# Nanobody designs against a DUF1064 domain-containing protein

Target sequence: MKRSKYGNVPTIGADGVRFASKAEAKRDAELLLLGRANKIHGIQRQPKFDLRVNGRLICRYVGDWSYRDGPAREHNSPLVVEDCKGVQTPAFKIKWALAKALYPAIEWRLTAAGGGYRVAA

Starting nanobody, numbered sequentially along the chain, as is the target: QVQLQESGGGLVQAGGSLRLSCAASGTISRFFYIGWYRQAPGKERELVAGIIIGGSTDYADSVKSRFTISRDNAKNTVYLQMNSLKPEDTAVYYCAADSLRISGKRYWGQGTQVTVSS

Computed backbone of the complex, before any changes:
């Protein structure tokens, strides 16, 4: 018998990927649908960034998703990095601010778990 | 003035390999992202592979495990190694580079033809 608490249920995404929460699994499925509809392209899970200042590695940031906001035929589709974060620890806030400073041309988006996670157009 | 020059395209038999190069004029540090797109006749352009400078690489599902993107900072060049080529890989391949500082500012190369015969 599988017994779990809310938020601990392993959730299998449309392509078989495991997610730690229902909110993350739901957002992943929404992004896949947007990709099929040619609204976004180039969806990557768990994009990694080495955050360096003057060549020195300060920390590594790992987002939940990255994608291009627009169809592949579009000449200029900005890169979006999205994080589905329920709790913003002090360490997260520092990494997020540093990532935004080091990669100013990326569109950095926070998608709230459990309610507002669909909106960031 | 930014210019991207693709090379390495050509005709190859199915199962073969090619290595595409994208050389950037000036310094590659002006970009945070360099990627490869392709467009086959009658089809929409699609992202094939990309690399975030100081970050991860990404691949389209149709080329994952067969294609590898890499870079050589000393030569200001990004490579696409294409192995186990299939006729459906036939397309014009374009290099694209995104400005580090200006959101949505992207530069494109002229394209290089890749033809995979069966």
């Amino acid at each position: 018998m599988k017994r779990s608490k809310y938020g601990n249920v392993p959730t299998i995404g449309a392509d078989g990927v495991r997610f730690a929460s229902k909110a993350e699994a739901k957002r992943d499925a929404e992004l896949l649908l947007l990709g099929r509809a040619n609204k976004i392209h180039g969806i990557q899970r768990q994009p990694k960034f080495d955050l360096r200042v003057n060549g020195r590695l300060i920390c590594r940031y790992v987002g939940d998703w990255s994608y291009r906001d627009g169809p592949a035929r579009e000449h200029n589709s900005p890169l979006v990095v999205e994080d589905c974060k329920g709790v913003q620890t002090p360490a997260f806030k520092i990494k997020w601010a540093l990532a935004k400073a080091l990669y100013p041309a990326i569109e950095w988006r926070l998608t709230a778990a459990g309610g507002g996670y669909r909106v960031a157009a | 003035q930014v210019q991207l020059q693709e090379s390495g395209g050509g005709l190859v038999q199915a199962g073969g390999s090619l290595r595409l190069s994208c050389a950037a004029s000036g310094t590659i540090s002006r970009f945070f992202y360099i990627g490869w797109y392709r467009q086959a006749p009658g089809k929409e352009r699609e992202l094939v592979a990309g690399i975030i400078i100081g970050g991860s690489t990404d691949y389209a599902d149709s080329v994952k495990s067969r294609f590898t993107i890499s870079r050589d900072n000393a030569k200001n060049t990004v490579y696409l190694q294409m192995n186990s080529l299939k006729p459906e890989d036939t397309a014009v391949y374009y290099c694209a580079a995104d400005s580090l500082r200006i959101s949505g500012k992207r530069y494109w190369g002229q394209g290089t033809q890749v033809t995979v015969s069966s």

All structures here are computed, and every statement about binding comes from a prediction of the interface rather than a measurement.

## Design 1: S103K

S103K, in the nanobody's CDR3, gives higher predicted affinity. Ser103 packs against target Ala105 and hydrogen-bonds to its backbone, while lysine keeps only the packing. The contacts do not explain the gain, though a positive charge may suit the neighborhood of target Glu107. This design becomes the parent sequence.

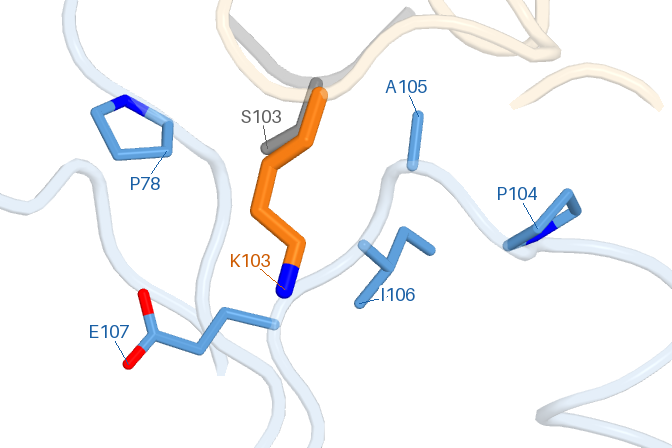
S103K beside target Ala105 and Glu107, with the old side chain in gray, the new one in orange and target residues in blue. The close-ups each come from a single predicted structure, whose polar contacts are dashed; a bond that most other predictions lack is treated as absent in the text.

## Design 2: I52F

With I52F in CDR2, predicted affinity is far lower. Phenylalanine rests on target Phe49 and Leu79, as isoleucine does. However, binder Ile53, Gly54 and Ser56 lose backbone hydrogen bonds to target Tyr103, Asp50 and Lys48, respectively. The bulkier ring probably pushes CDR2 off the target strand it pairs with.

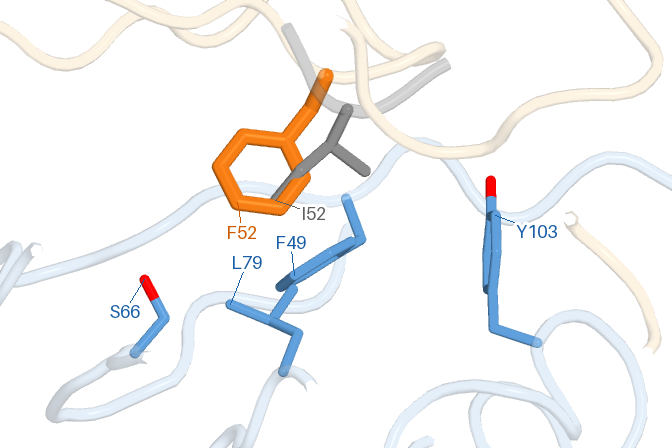
I52F with target Phe49, Leu79 and Tyr103.

## Design 3: K103L + R106L

Predicted affinity drops sharply with K103L + R106L, and the model cannot place the nanobody reliably. In the parent, Lys103 lies against target Ala105, and Arg106 bonds through its backbone to target Asn76 while sitting near the like charge of target Arg68. Leucine would remove that repulsion, but two CDR3 charges go at once, and their effects cannot be separated.

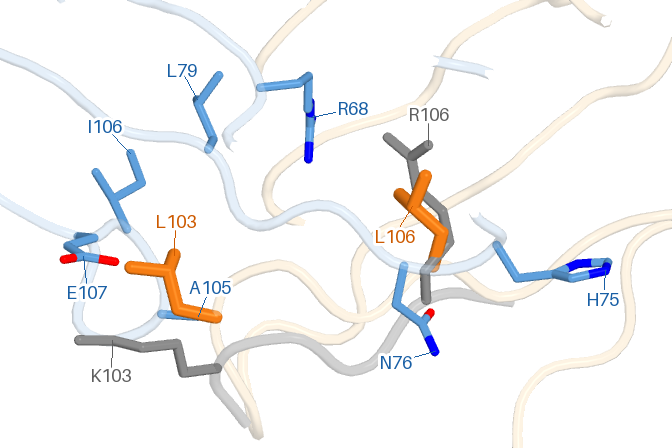
K103L + R106L laid onto the parent's pose, near target Arg68, Asn76 and Ala105.

## Design 4: G54R + S56Q

The CDR2 pair G54R + S56Q lowers predicted affinity greatly. Binder Gly54 and Ser56 originally pair backbone to backbone with target Asp50 and Lys48. Arg54 instead forms a salt bridge with Asp50, while approaching the positive target Arg60, and Gln56 leans on target Gln44 and Pro47. Binder Ile53 also loses its bond to target Tyr103. The new side-chain contacts appear to be a poor substitute for backbone pairing.

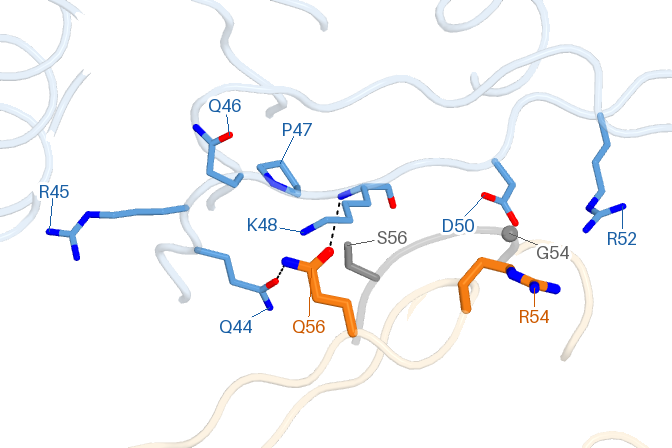
G54R + S56Q with target Gln44, Pro47, Lys48 and Asp50.

## Design 5: I52Y

I52Y yields much lower predicted affinity. Tyrosine still touches target Phe49 and Leu79, but the same CDR2 backbone bonds break as with phenylalanine. The two results suggest that this hydrophobic site fits isoleucine and has too little room for an aromatic ring.

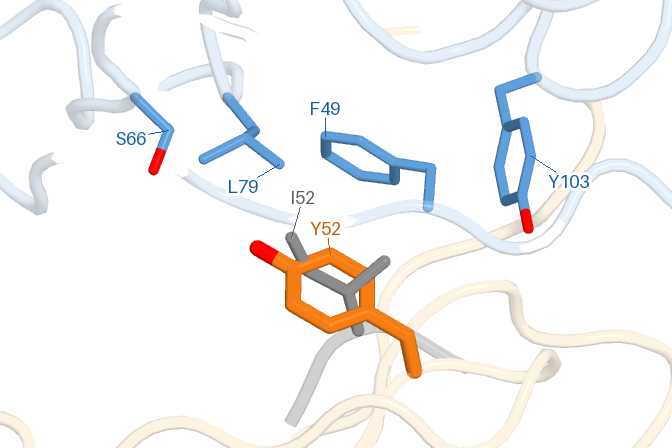
I52Y with target Phe49, Leu79 and Tyr103.

## Design 6: G104Q

G104Q in CDR3 leaves predicted affinity about the same. Glycine only grazes target Asn76, whereas glutamine makes a backbone hydrogen bond to it and packs against target Pro78. Elsewhere, binder Glu44 gains a salt bridge with target Arg73, and binder Leu100 loses its backbone bond to target Ala105. Gains and losses may cancel, and the parent keeps Gly104.

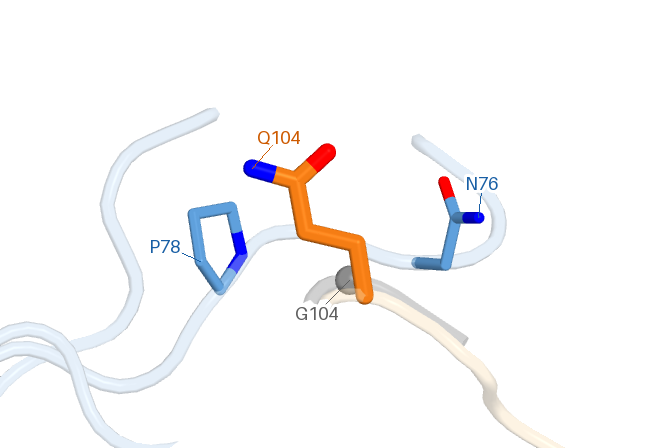
G104Q beside target Asn76 and Pro78.

## Design 7: S56E + R106E

For S56E + R106E, predicted affinity is far lower, and no dependable binding mode emerges. On charge alone, glutamates might complement target Lys48 and Arg68. However, binder Ser56 already bonds to the Lys48 backbone, which a longer, charged side chain may disturb. Either mutation could be responsible.

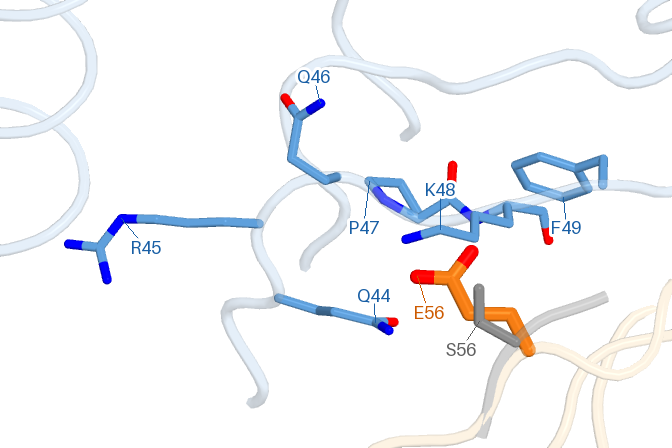
S56E laid onto the parent's pose, near target Gln44, Pro47 and Lys48.

## Design 8: G55V

Predicted affinity is lower with G55V in CDR2. Valine turns glycine's faint contact with target Lys48 and Phe49 into real packing. Yet binder Ser56 loses one of its bonds to the Lys48 backbone, and binder Arg106 loses its bond to target Asn76. A branched side chain may strain a turn that favors glycine.

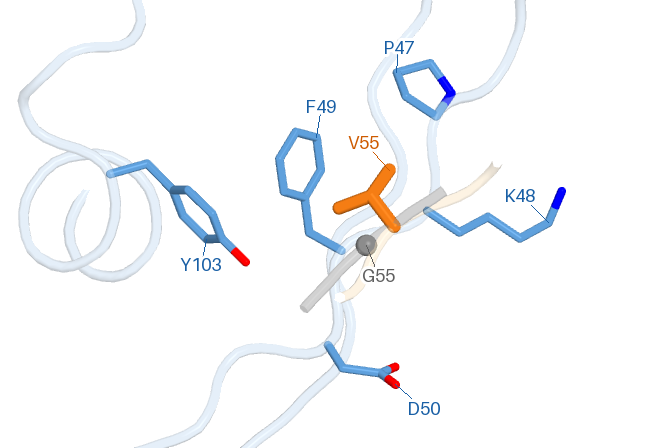
G55V against target Lys48 and Phe49.

## Design 9: R101I + K103M

R101I + K103M reduces predicted affinity steeply, leaving the nanobody's position uncertain. In the parent, Arg101 only brushes target Pro104 and Ala105, and Lys103 packs against Ala105. As in design 3, hydrophobic residues replace two CDR3 charges, one of them Lys103, which suggests that this lysine matters.

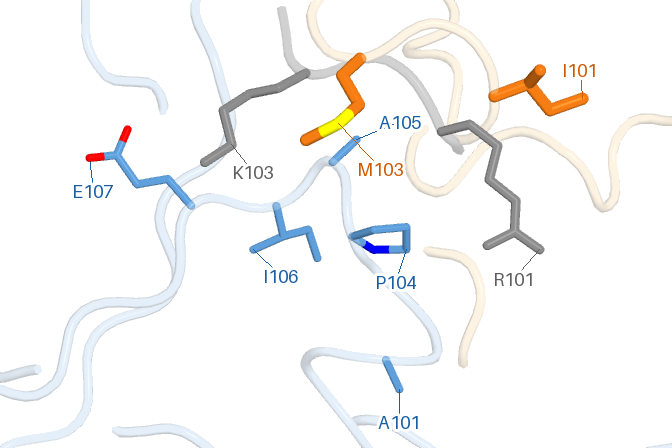
R101I + K103M laid onto the parent's pose, near target Pro104, Ala105 and Glu107.

## Design 10: Y33R + R101F

Y33R + R101F has much lower predicted affinity, with no trustworthy model of the complex. In CDR1, Tyr33 lies against target Arg68, a natural pairing of aromatic ring and cation. Arginine would bring like charges together there. That is a plausible cause, although Phe101 may contribute.

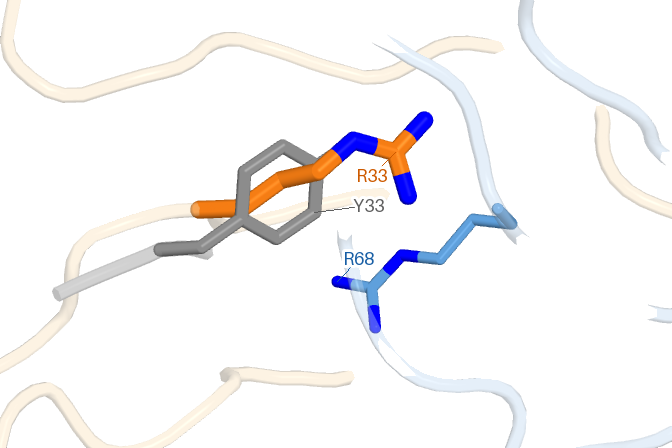
Y33R beside target Arg68.

## Design 11: R101L + K103R

Predicted affinity is essentially unchanged by R101L + K103R. Leu101 skims target Pro104 and Ala105, just as arginine does. Arg103 keeps the packing on Ala105 and adds a salt bridge with target Glu107. Position 101 thus seems able to take a hydrophobic residue, at least while 103 stays positive. Neither mutation is carried forward.

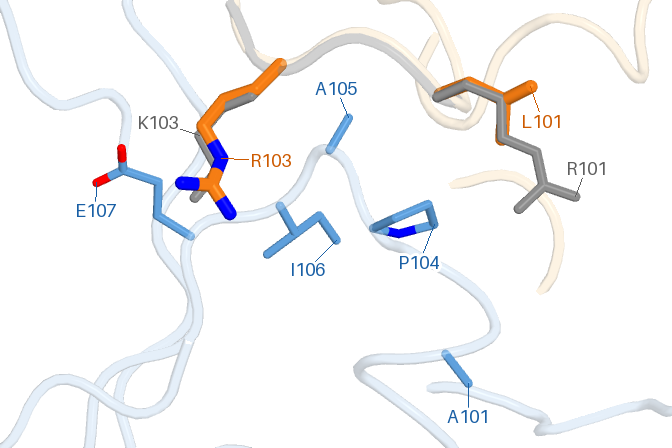
R101L + K103R with target Pro104, Ala105 and Glu107.

## Design 12: Y33R + L100I

Combining Y33R + L100I makes predicted affinity far lower, and the docking is unreliable. The parent's Tyr33 contacts target Arg68, and its Leu100 pairs with the backbone of target Ala105. Both designs containing Arg33 fare alike, consistent with charge repulsion, but neither tests it alone.

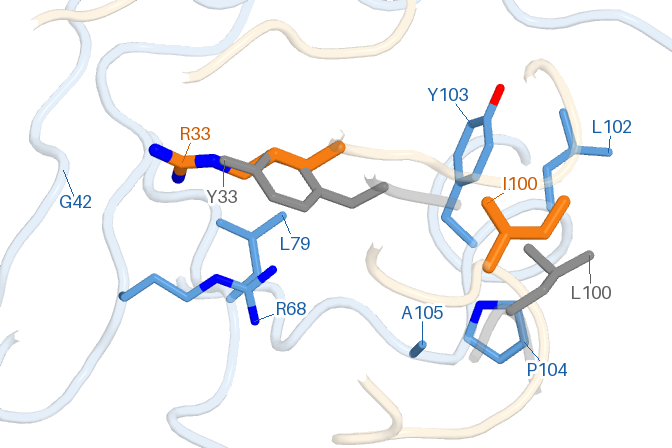
Y33R + L100I with target Arg68, Pro104 and Ala105.

## Design 13: K103M

K103M alone brings a large fall in predicted affinity, with no convincing placement on the target. Methionine resembles lysine in length but has no charge. Since lysine and arginine both suit this spot by target Ala105 and Glu107, and the original serine is accommodated, the site seems to need polarity, preferably a positive charge. This mutation could account for design 9 by itself.

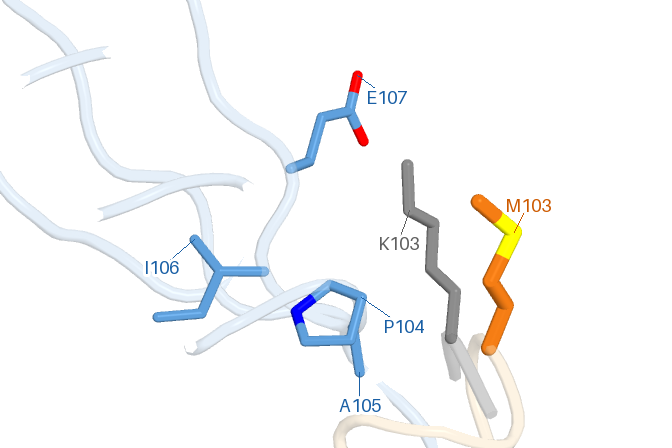
K103M laid onto the parent's pose, near target Ala105 and Glu107.

## Design 14: G55I

Under G55I, predicted affinity is much lower. Like valine, isoleucine packs against target Lys48 and Phe49, which glycine hardly reaches. This time binder Ile53, Gly54 and Ser56 all lose backbone bonds to the target, and a new salt bridge from binder Glu44 to target Arg73 does not compensate. The larger side chain appears to displace CDR2 further.

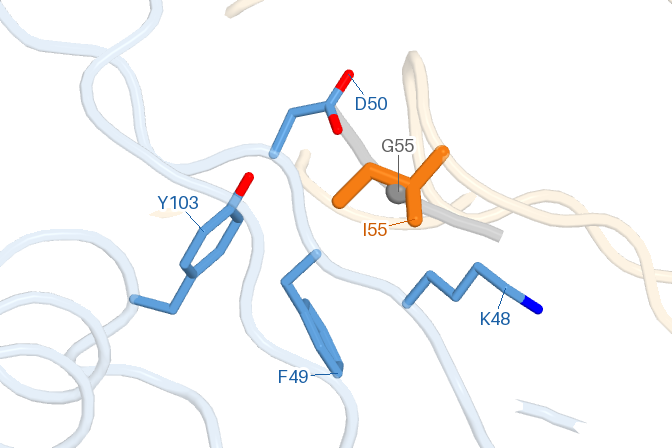
G55I with target Lys48, Phe49 and Asp50.

## Design 15: Y33A + R101Y

Y33A + R101Y lowers predicted affinity. Alanine scarcely reaches target Arg68, against which Tyr33 packs. Tyr101 stays marginal like arginine, only grazing target Ala105. The missing ring at 33 is the likelier cause, though it is not isolated here.

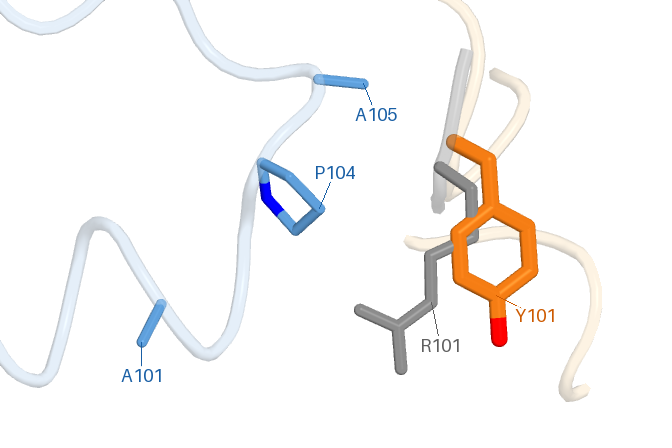
R101Y near target Pro104 and Ala105.

## Design 16: Y33S + I53P

Predicted affinity is far lower for Y33S + I53P. Ser33 exchanges the ring's packing on target Arg68 for a hydrogen bond. Pro53, which has no backbone NH, lacks the bond Ile53 makes to target Tyr103. Binder Phe32 also loses contact with target Leu79, Tyr103 and Ala105. Together, the mutations seem to loosen the hydrophobic center of the interface.

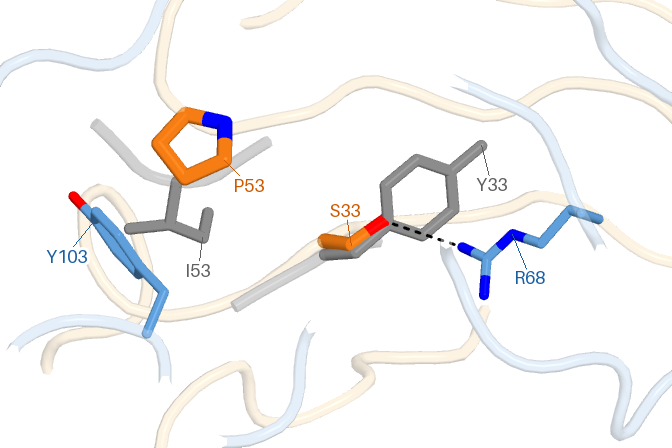
Y33S + I53P with target Arg68 and Tyr103.

## Design 17: L100V

L100V in CDR3 results in lower predicted affinity. Valine retains leucine's backbone bond to target Ala105, and the losses are elsewhere. Binder Tyr33 comes off target Arg68, and binder Tyr37 and Arg106 lose hydrogen bonds to target His41 and Asn76. Branching next to the backbone, shared by Ile100 in design 12, may shift the loop and with it the nanobody.

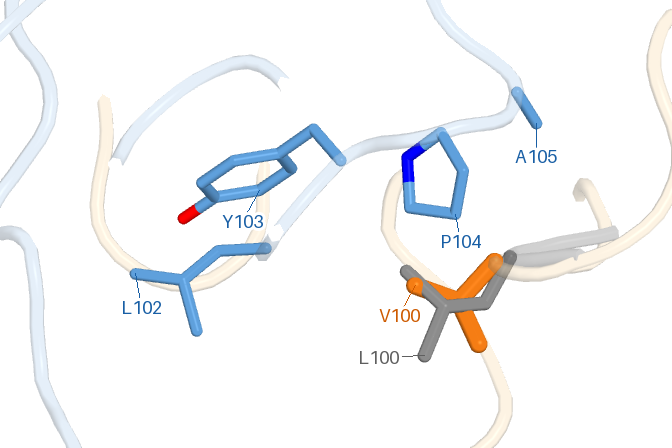
L100V near target Pro104 and Ala105.

## Design 18: D58N + L100Y

With D58N + L100Y, predicted affinity is higher. In CDR2, Asn58 keeps aspartate's packing on target Gln44 and adds a hydrogen bond to the backbone of target Gly42. An amide can donate such a bond, whereas a carboxylate cannot. Tyr100 gives up leucine's backbone bond to target Ala105, but packs against target Pro104 and bonds to the backbone of target Leu102.

Binder Tyr33 now also reaches target Leu79, and binder Arg45 and Gly104 gain hydrogen bonds to target His75 and Ser77. Either mutation or both may supply the improvement, and both are kept.

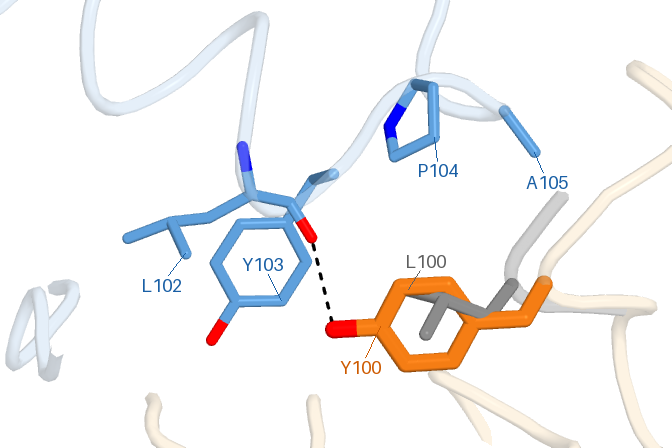
L100Y with target Leu102, Pro104 and Ala105.

## The resulting nanobody

The best design is D58N + L100Y + S103K, which has higher predicted affinity than the start and a confidently modelled interface.

Final sequence: QVQLQESGGGLVQAGGSLRLSCAASGTISRFFYIGWYRQAPGKERELVAGIIIGGSTNYADSVKSRFTISRDNAKNTVYLQMNSLKPEDTAVYYCAADSYRIKGKRYWGQGTQVTVSS

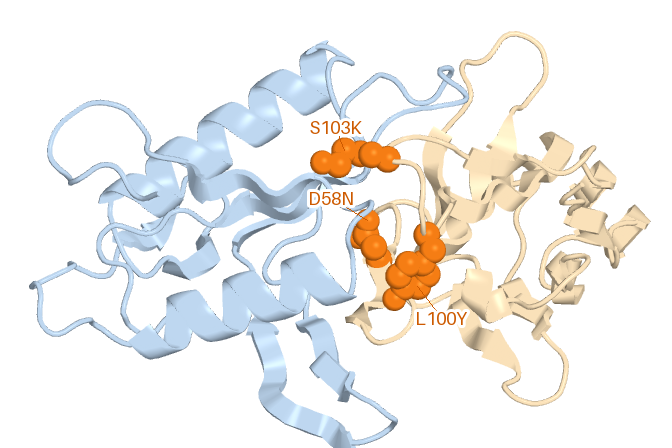
The final complex, with the target in pale blue, the nanobody in pale orange and the mutated side chains as orange spheres.

## What the predictions favor for this target

The predictions favor a CDR2 that keeps its backbone bonds to target Lys48, Asp50 and Tyr103. In the binder, that means a compact hydrophobic Ile52, Ile53 beside it, glycines at 54 and 55, and a small Ser56. Aromatic rings at 52 and branched residues at 55 are disfavored even though they pack against the target.

In CDR1, the favored designs retain aromatic residues: Phe32 on the patch of target Leu79, Tyr103, Ala105 and Ile106, and Tyr33 on target Arg68. Every design with a small or positive residue at 33 has lower predicted affinity, though each carries a second mutation.

In CDR3, position 103 favors lysine or arginine near target Glu107, and methionine or leucine there is best avoided. Tyrosine at 100 is favored together with asparagine at 58, each hydrogen-bonding to the target's backbone, whereas valine at 100 is disfavored. Positions 101 and 104 appear more tolerant.

Binder Asp98 forms a salt bridge with target Arg68, framework Tyr37 and Leu47 contact target His41, and framework Trp108 contacts target His75, although none of these is tested by mutation. Overall, the predictions favor new contacts only when the CDR2 backbone pairing stays intact.